Q: A histidine sits among leucine, valine and other strand residues at this site on a CheW-like domain-containing protein from Deferribacter. What does a minibinder need to fit there?

Here is the target, which may be one domain of the protein: MKALMFKVADVLFLVDLKDLLHVSLYEEYDPKEDIKILDLSNFLEGTVNKKYILFITDDKKYVGVISDEIYDILEYNEYKSFEKDERKLNFLKGVVDYNNSLLYLIDAEKLIEVAYEKDHVN

Here is the 89-residue starting binder: MKFYRKMSKKELFEFFRSAKEIALEFLEEKKAEGKGLEEVLKEAEEFLKKNEKEFEKRFGSEKKAKIFIKILSKTFKIFAPLVLRSKSR

A: Every structure and outcome here is a prediction, and none comes from a measurement. The histidine is target H22. Binder helix 1 lies against it and target L21, helix 3 covers target V23, I70 and I73, and the N-terminal loop reaches acidic residues around target D30. Each variant is built on and compared with the template, the best design so far.

Q: What do K2R and K9M do to the binder?

A: Together they are predicted to diminish binding. In the loop, R2 only grazes target D30, where lysine packs. In helix 1, M9 trades target D34 for I35 and Y62, and binder K20 loses its packing on target L21. The new hydrophobic contacts apparently fail to cover the losses.

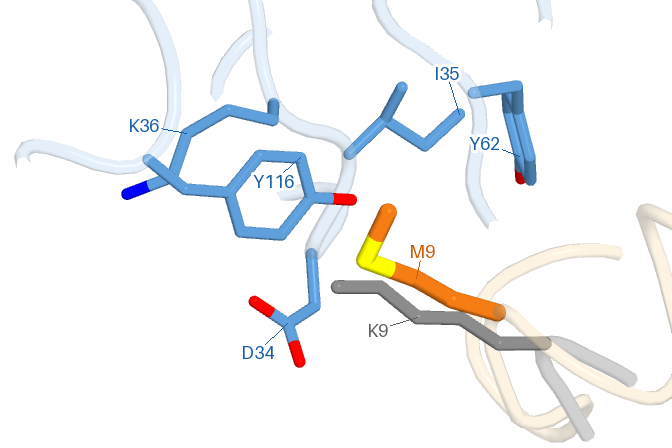
K9M is shown with the old side chain gray, the new one orange, and target residues including D34, I35 and Y62 blue. Here and below, any dashes link polar atoms that lie close in one sampled model; the text goes by what most predictions agree on, which may be fewer bonds.

Q: How about K20W in helix 1 with I78Y in helix 3?

A: This variant scores far below the template. Binder K20 hydrogen-bonds to the backbone of target L17 and L20, while binder I78 rests on target V23. The aromatics may be too bulky, but the variant has no reliable placement that could show this.

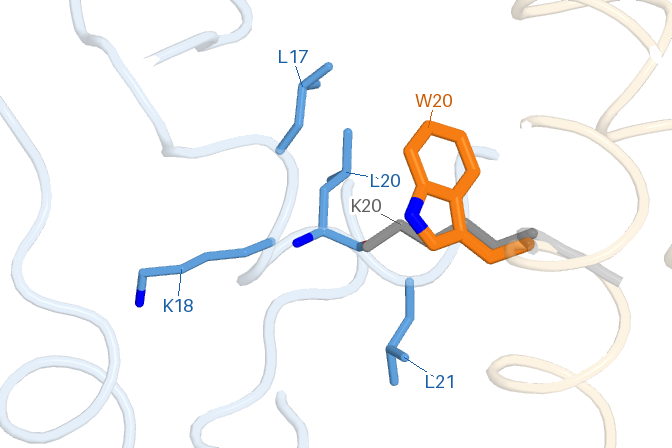
K20W is shown beside target L17, K18, L20 and L21.

Q: And R85Q, at the end of helix 3?

A: It is predicted to be damaging. Arginine forms a salt bridge with target D72 and a hydrogen bond to the backbone of target Y71. Glutamine, shorter and neutral, keeps neither. Binder Y4 and R5 also lose their contacts with target E33 and D30.

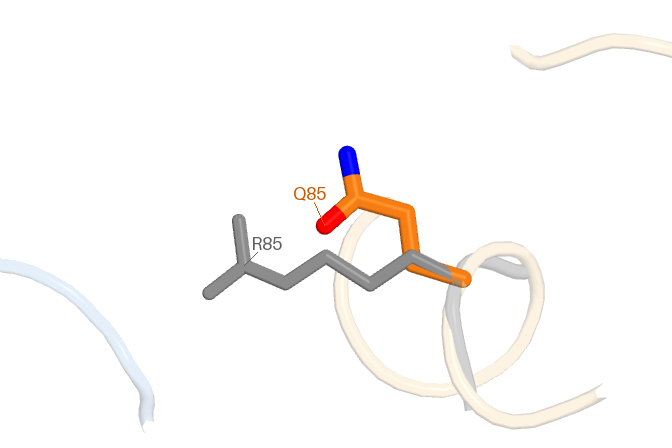
R85Q is shown with the old binder laid onto the new pose and no target residue near enough to draw.

Q: What happens with L12I, E28I and K87H?

A: The variant is less likely to bind, by the model. In helix 1, E28I removes a salt bridge to target K2, and L12I keeps a faint contact with target Y62 but not I35. Loop position 87 has no lasting contact either way. The lost charge pair is a plausible cause, though it is not isolated.

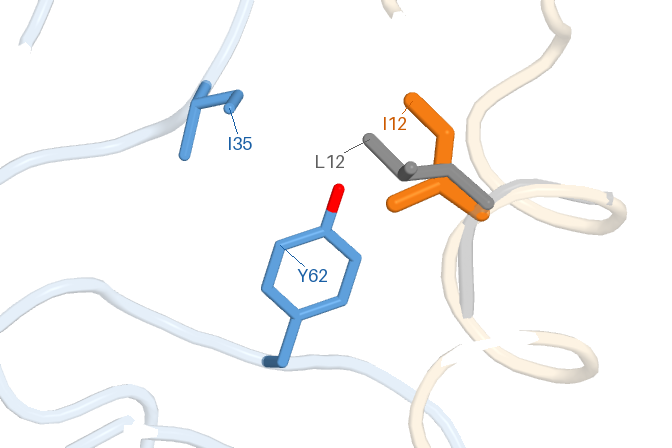
L12I appears with target I35 and Y62.

Q: What does R17N do in helix 1?

A: It scores below the template. Arginine reaches the backbone of target D59 with a hydrogen bond. Asparagine may be too short for that, but the variant's pose is too uncertain to tell.

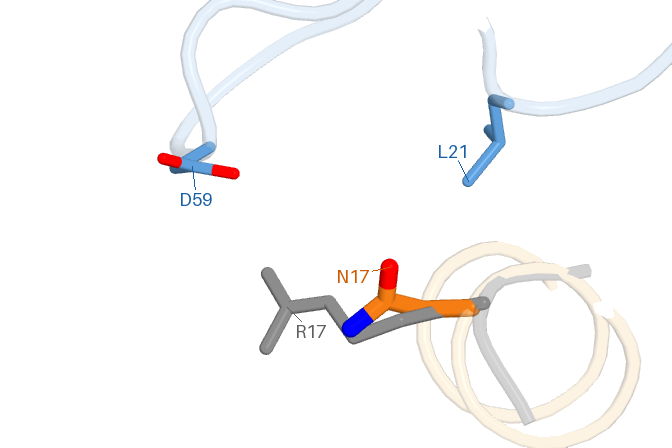
R17N appears with target L21 and D59.

Q: And L24F, farther along that helix?

A: It is predicted to boost binding greatly, and this variant becomes the template. Leucine has no stable contact with the target, whereas phenylalanine brushes target L17 and I73. The larger ring probably reaches a hydrophobic patch, although such light contacts do not fully explain so large a gain.

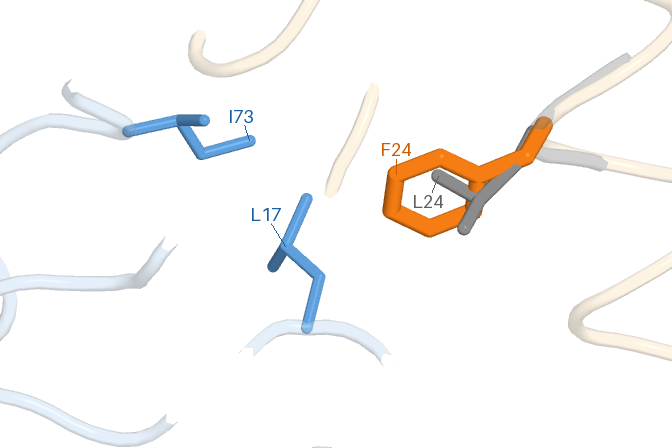
L24F is shown near target L17 and I73.

Q: How does Y4Q fare in the N-terminal loop?

A: It is predicted to be tolerated, with about the same result, so the template stays. Tyrosine lies against target E33 and I35, and glutamine holds on to neither. That packing seems to contribute little.

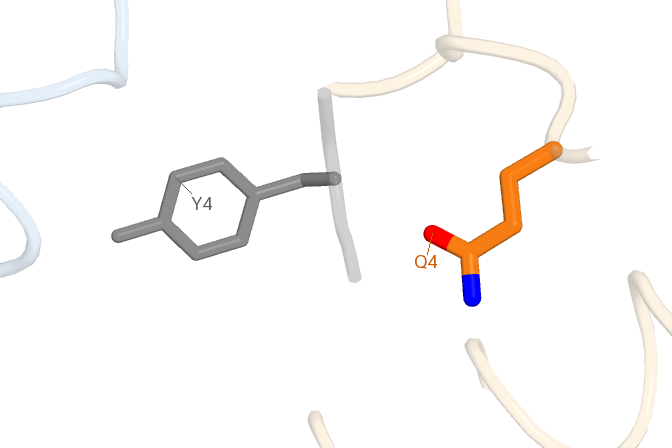
Y4Q is shown with the old binder overlaid on the new pose and no target residue within drawing distance.

Q: What about K20F alone?

A: It is predicted to diminish binding sharply. Lysine bonds to the backbone of target L17 and L20 and packs against target L20 and L21. Phenylalanine only skims these residues, though binder I78 gains contact with target S24. The spot appears to need a flexible hydrogen-bond donor, which a phenyl ring cannot supply.

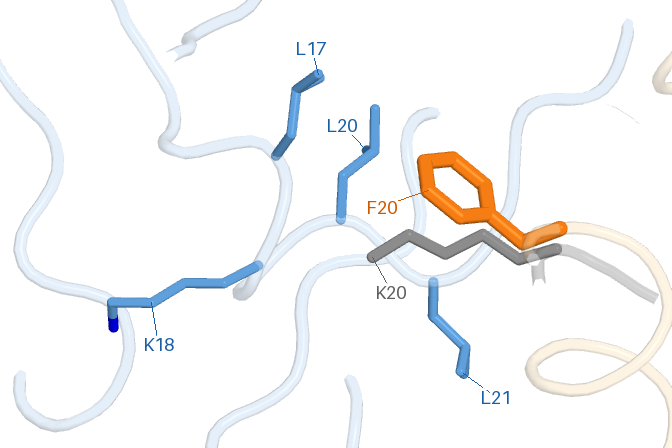
K20F appears among target L17, K18, L20 and L21.

Q: What comes of combining F16Y, F24R and R85A?

A: The combination is predicted to be severely damaging. In helix 1, Y16 retains the ring's packing on target L21, H22 and F55 and adds a hydrogen bond to target E33. However, binder R24 leaves target L17 and I73, and A85 gives up target Y71 and D72. The pose shifts, bringing binder K31 near the similarly charged target K2. These costs may mask whatever the tyrosine offers.

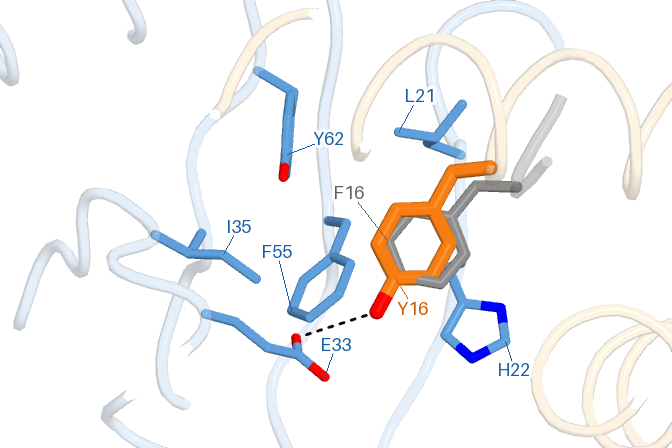
F16Y is shown with target residues including L21, H22, E33 and F55.

Q: And K2E, R17L and R89A together?

A: They score below the template. Binder position 17 exchanges its salt bridge to target D59, present in this template, for packing on target L21. In the binder's loops, position 2 remains without a stable contact, and position 89 still grazes target E75. The lost salt bridge is the likeliest explanation, though all three substitutions remove positive charge.

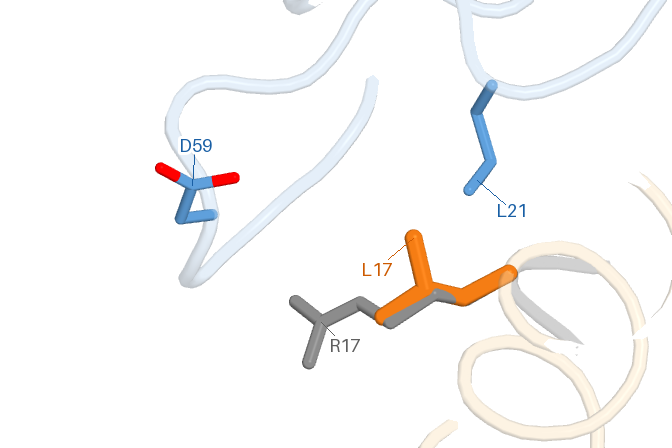
R17L is shown beside target L21 and D59.

Q: How do K9R and R85N fare?

A: By the model, this variant is much less likely to bind. Binder R9 keeps lysine's salt bridge with target D34, adds a bond to its backbone and reaches target Y62. But N85 loses target Y71 and D72, and binder F79 comes off target V23. Several contacts are gained, yet they seem unable to replace those of R85.

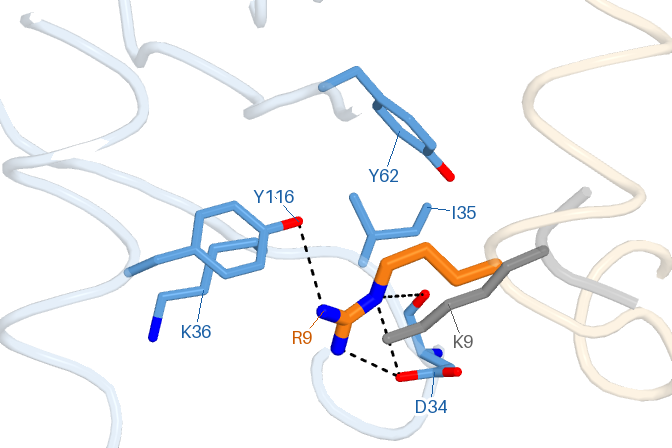
K9R is shown with target residues including D34, I35 and Y62.

Q: What does S88R do in the C-terminal loop?

A: It scores about level with the template and is not carried forward. Serine lightly touches target K2 and E75, while arginine finds no lasting partner. An acidic residue nearby evidently does not guarantee a salt bridge.

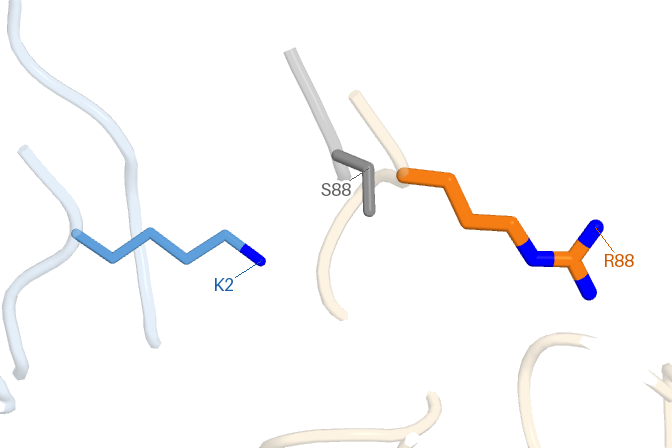
S88R appears with target K2.

Q: What about A23G in helix 1, with S73G and F79L in helix 3?

A: They are predicted to be advantageous, and all three enter the template. Binder positions 23 and 73 have no stable target contact before or after. F79 packs against target L20 and V23, whereas the smaller leucine only brushes V23. Elsewhere, binder F16 gains target Y62, binder I78 gains target S24, and binder K20 bonds to the backbone of target K18. Less bulk may let the helices settle differently, but no single substitution can take the credit.

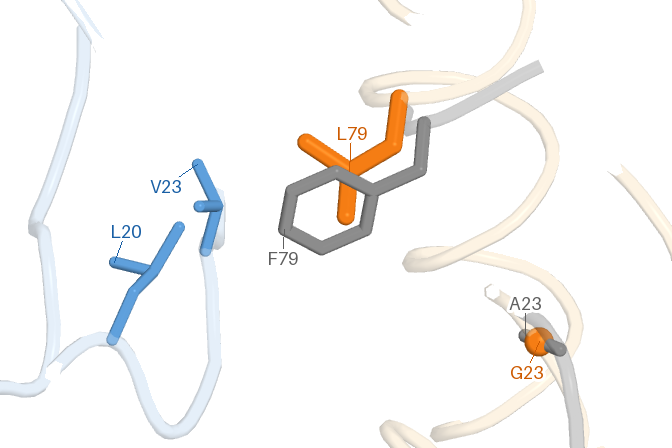
F79L and A23G are shown with target L20 and V23.

Q: And F24L with I71F?

A: The pair is predicted to diminish binding greatly. In helix 3, F71 turns a glancing contact with target H22 into real packing, but binder L24 loses the ring's packing on target L17. Given the effect of L24F alone, losing that ring is the probable cause.

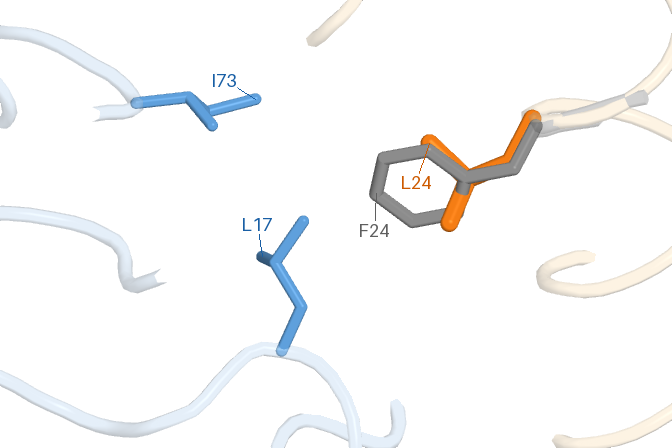
F24L appears near target L17 and I73.

Q: What happens with K9P and K74T?

A: This variant scores above the template and replaces it. Binder P9 gives up the salt bridge with target D34, but packs on target D34 and I35 and makes a backbone hydrogen bond to target Y62. Proline often suits the start of a helix, as it may here. In helix 3, T74 trades a salt bridge with target E28 for packing on target H22. Binder T75 now hydrogen-bonds to that histidine, while binder Y4 and I78 gain target Y29 and Y52, respectively. A closer fit seems to outweigh the lost charge pairs, with each substitution's share unknown.

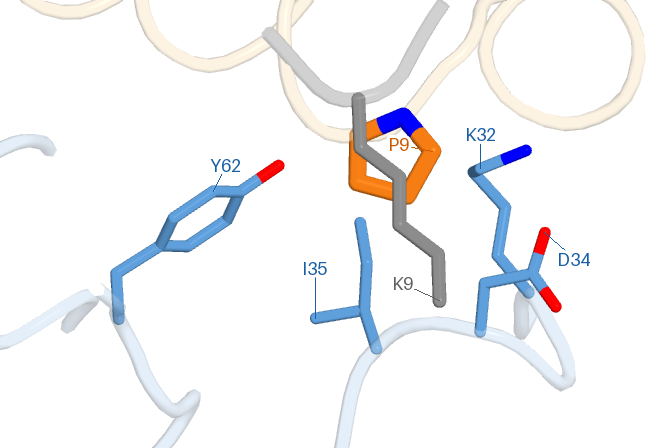
K9P is shown among target K32, D34, I35 and Y62.

Q: How about F24L with T74K?

A: The result is far less likely to bind, by the model. Binder K74 regains target E28 in place of H22, and binder L24 loses target L17. The hydrogen bonds from binder P9 and T75 disappear too. Since F24L also occurs in another strongly damaging variant, the cost of the lysine itself is unclear.

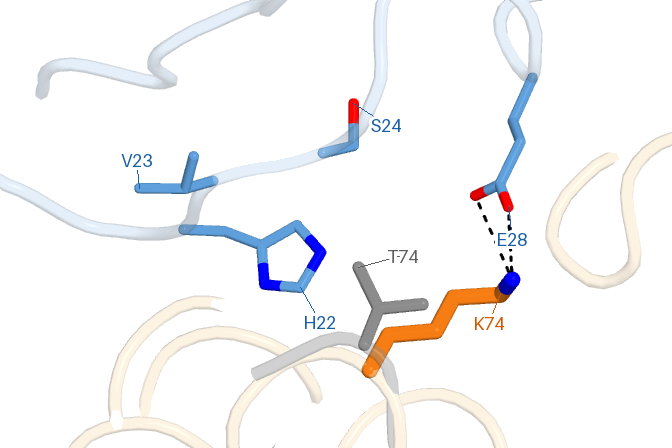
T74K appears with target H22, V23, S24 and E28.

Q: What do F16Q, E28R and L79E do?

A: They are predicted to be highly damaging. In the template, F16 nestles against target L21, H22, F55 and Y62, while binder E28 and L79 graze target K2 and V23, respectively. Removing the ring, putting arginine near lysine and placing a charge beside valine could each hurt, but there is no dependable pose to judge from.

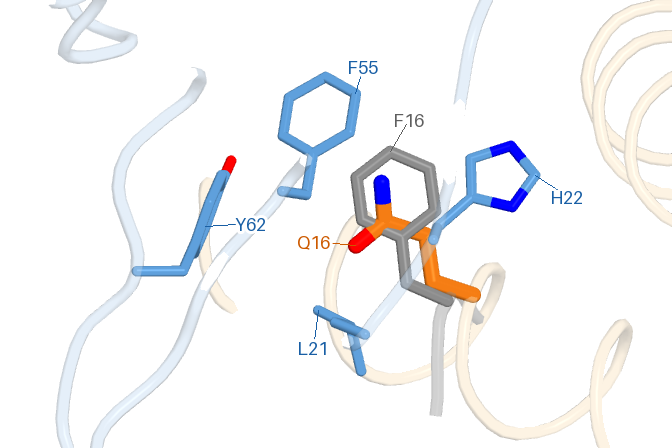
F16Q is shown with target L21, H22, F55 and Y62.

Q: Which design comes out best overall?

A: The template carrying K9P, A23G, L24F, S73G, K74T and F79L scores far above the start, and its interface is predicted with confidence.

Its sequence is: MKFYRKMSPKELFEFFRSAKEIGFEFLEEKKAEGKGLEEVLKEAEEFLKKNEKEFEKRFGSEKKAKIFIKILGTTFKILAPLVLRSKSR

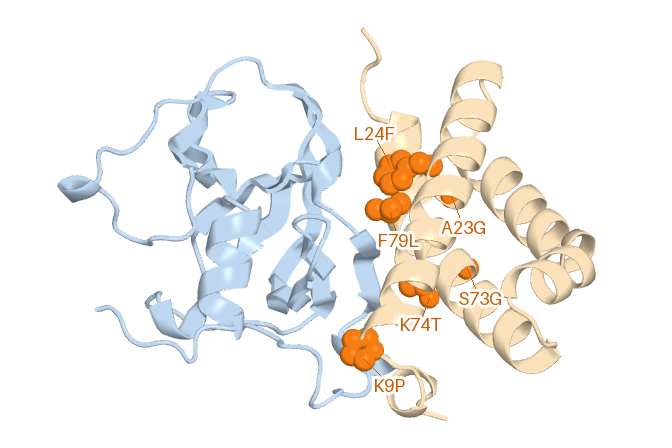
The whole final complex is shown with the target pale blue, the binder pale orange and the side chains that differ from the start as orange spheres.

Q: So what does this target want from a binder?

A: The predictions favor aromatic rings along helix 1: F13 against target L21, T57 and Y62, F16 against target H22 and F55, and F24 against target L17. Of these, only F24 has its benefit isolated. Helix 3 supplies aliphatic packing, with I78 around target V23 and L82 on target I70 and I73.

They also favor long, positively charged hydrogen-bond donors: R17 for target D59, K20 for the backbone of target L17 and L20, and R85 for target Y71 and D72. Replacing any one alone is predicted to diminish binding. Smaller binder residues are favored in groups, P9 with T74, and G23 with G73 and L79, while loop positions 4 and 88 tolerate the substitutions tried.

The predictions argue against an aromatic at binder position 20, leucine at 24, and shorter neutral residues at 17 or 85, even when the same variant gains contacts elsewhere.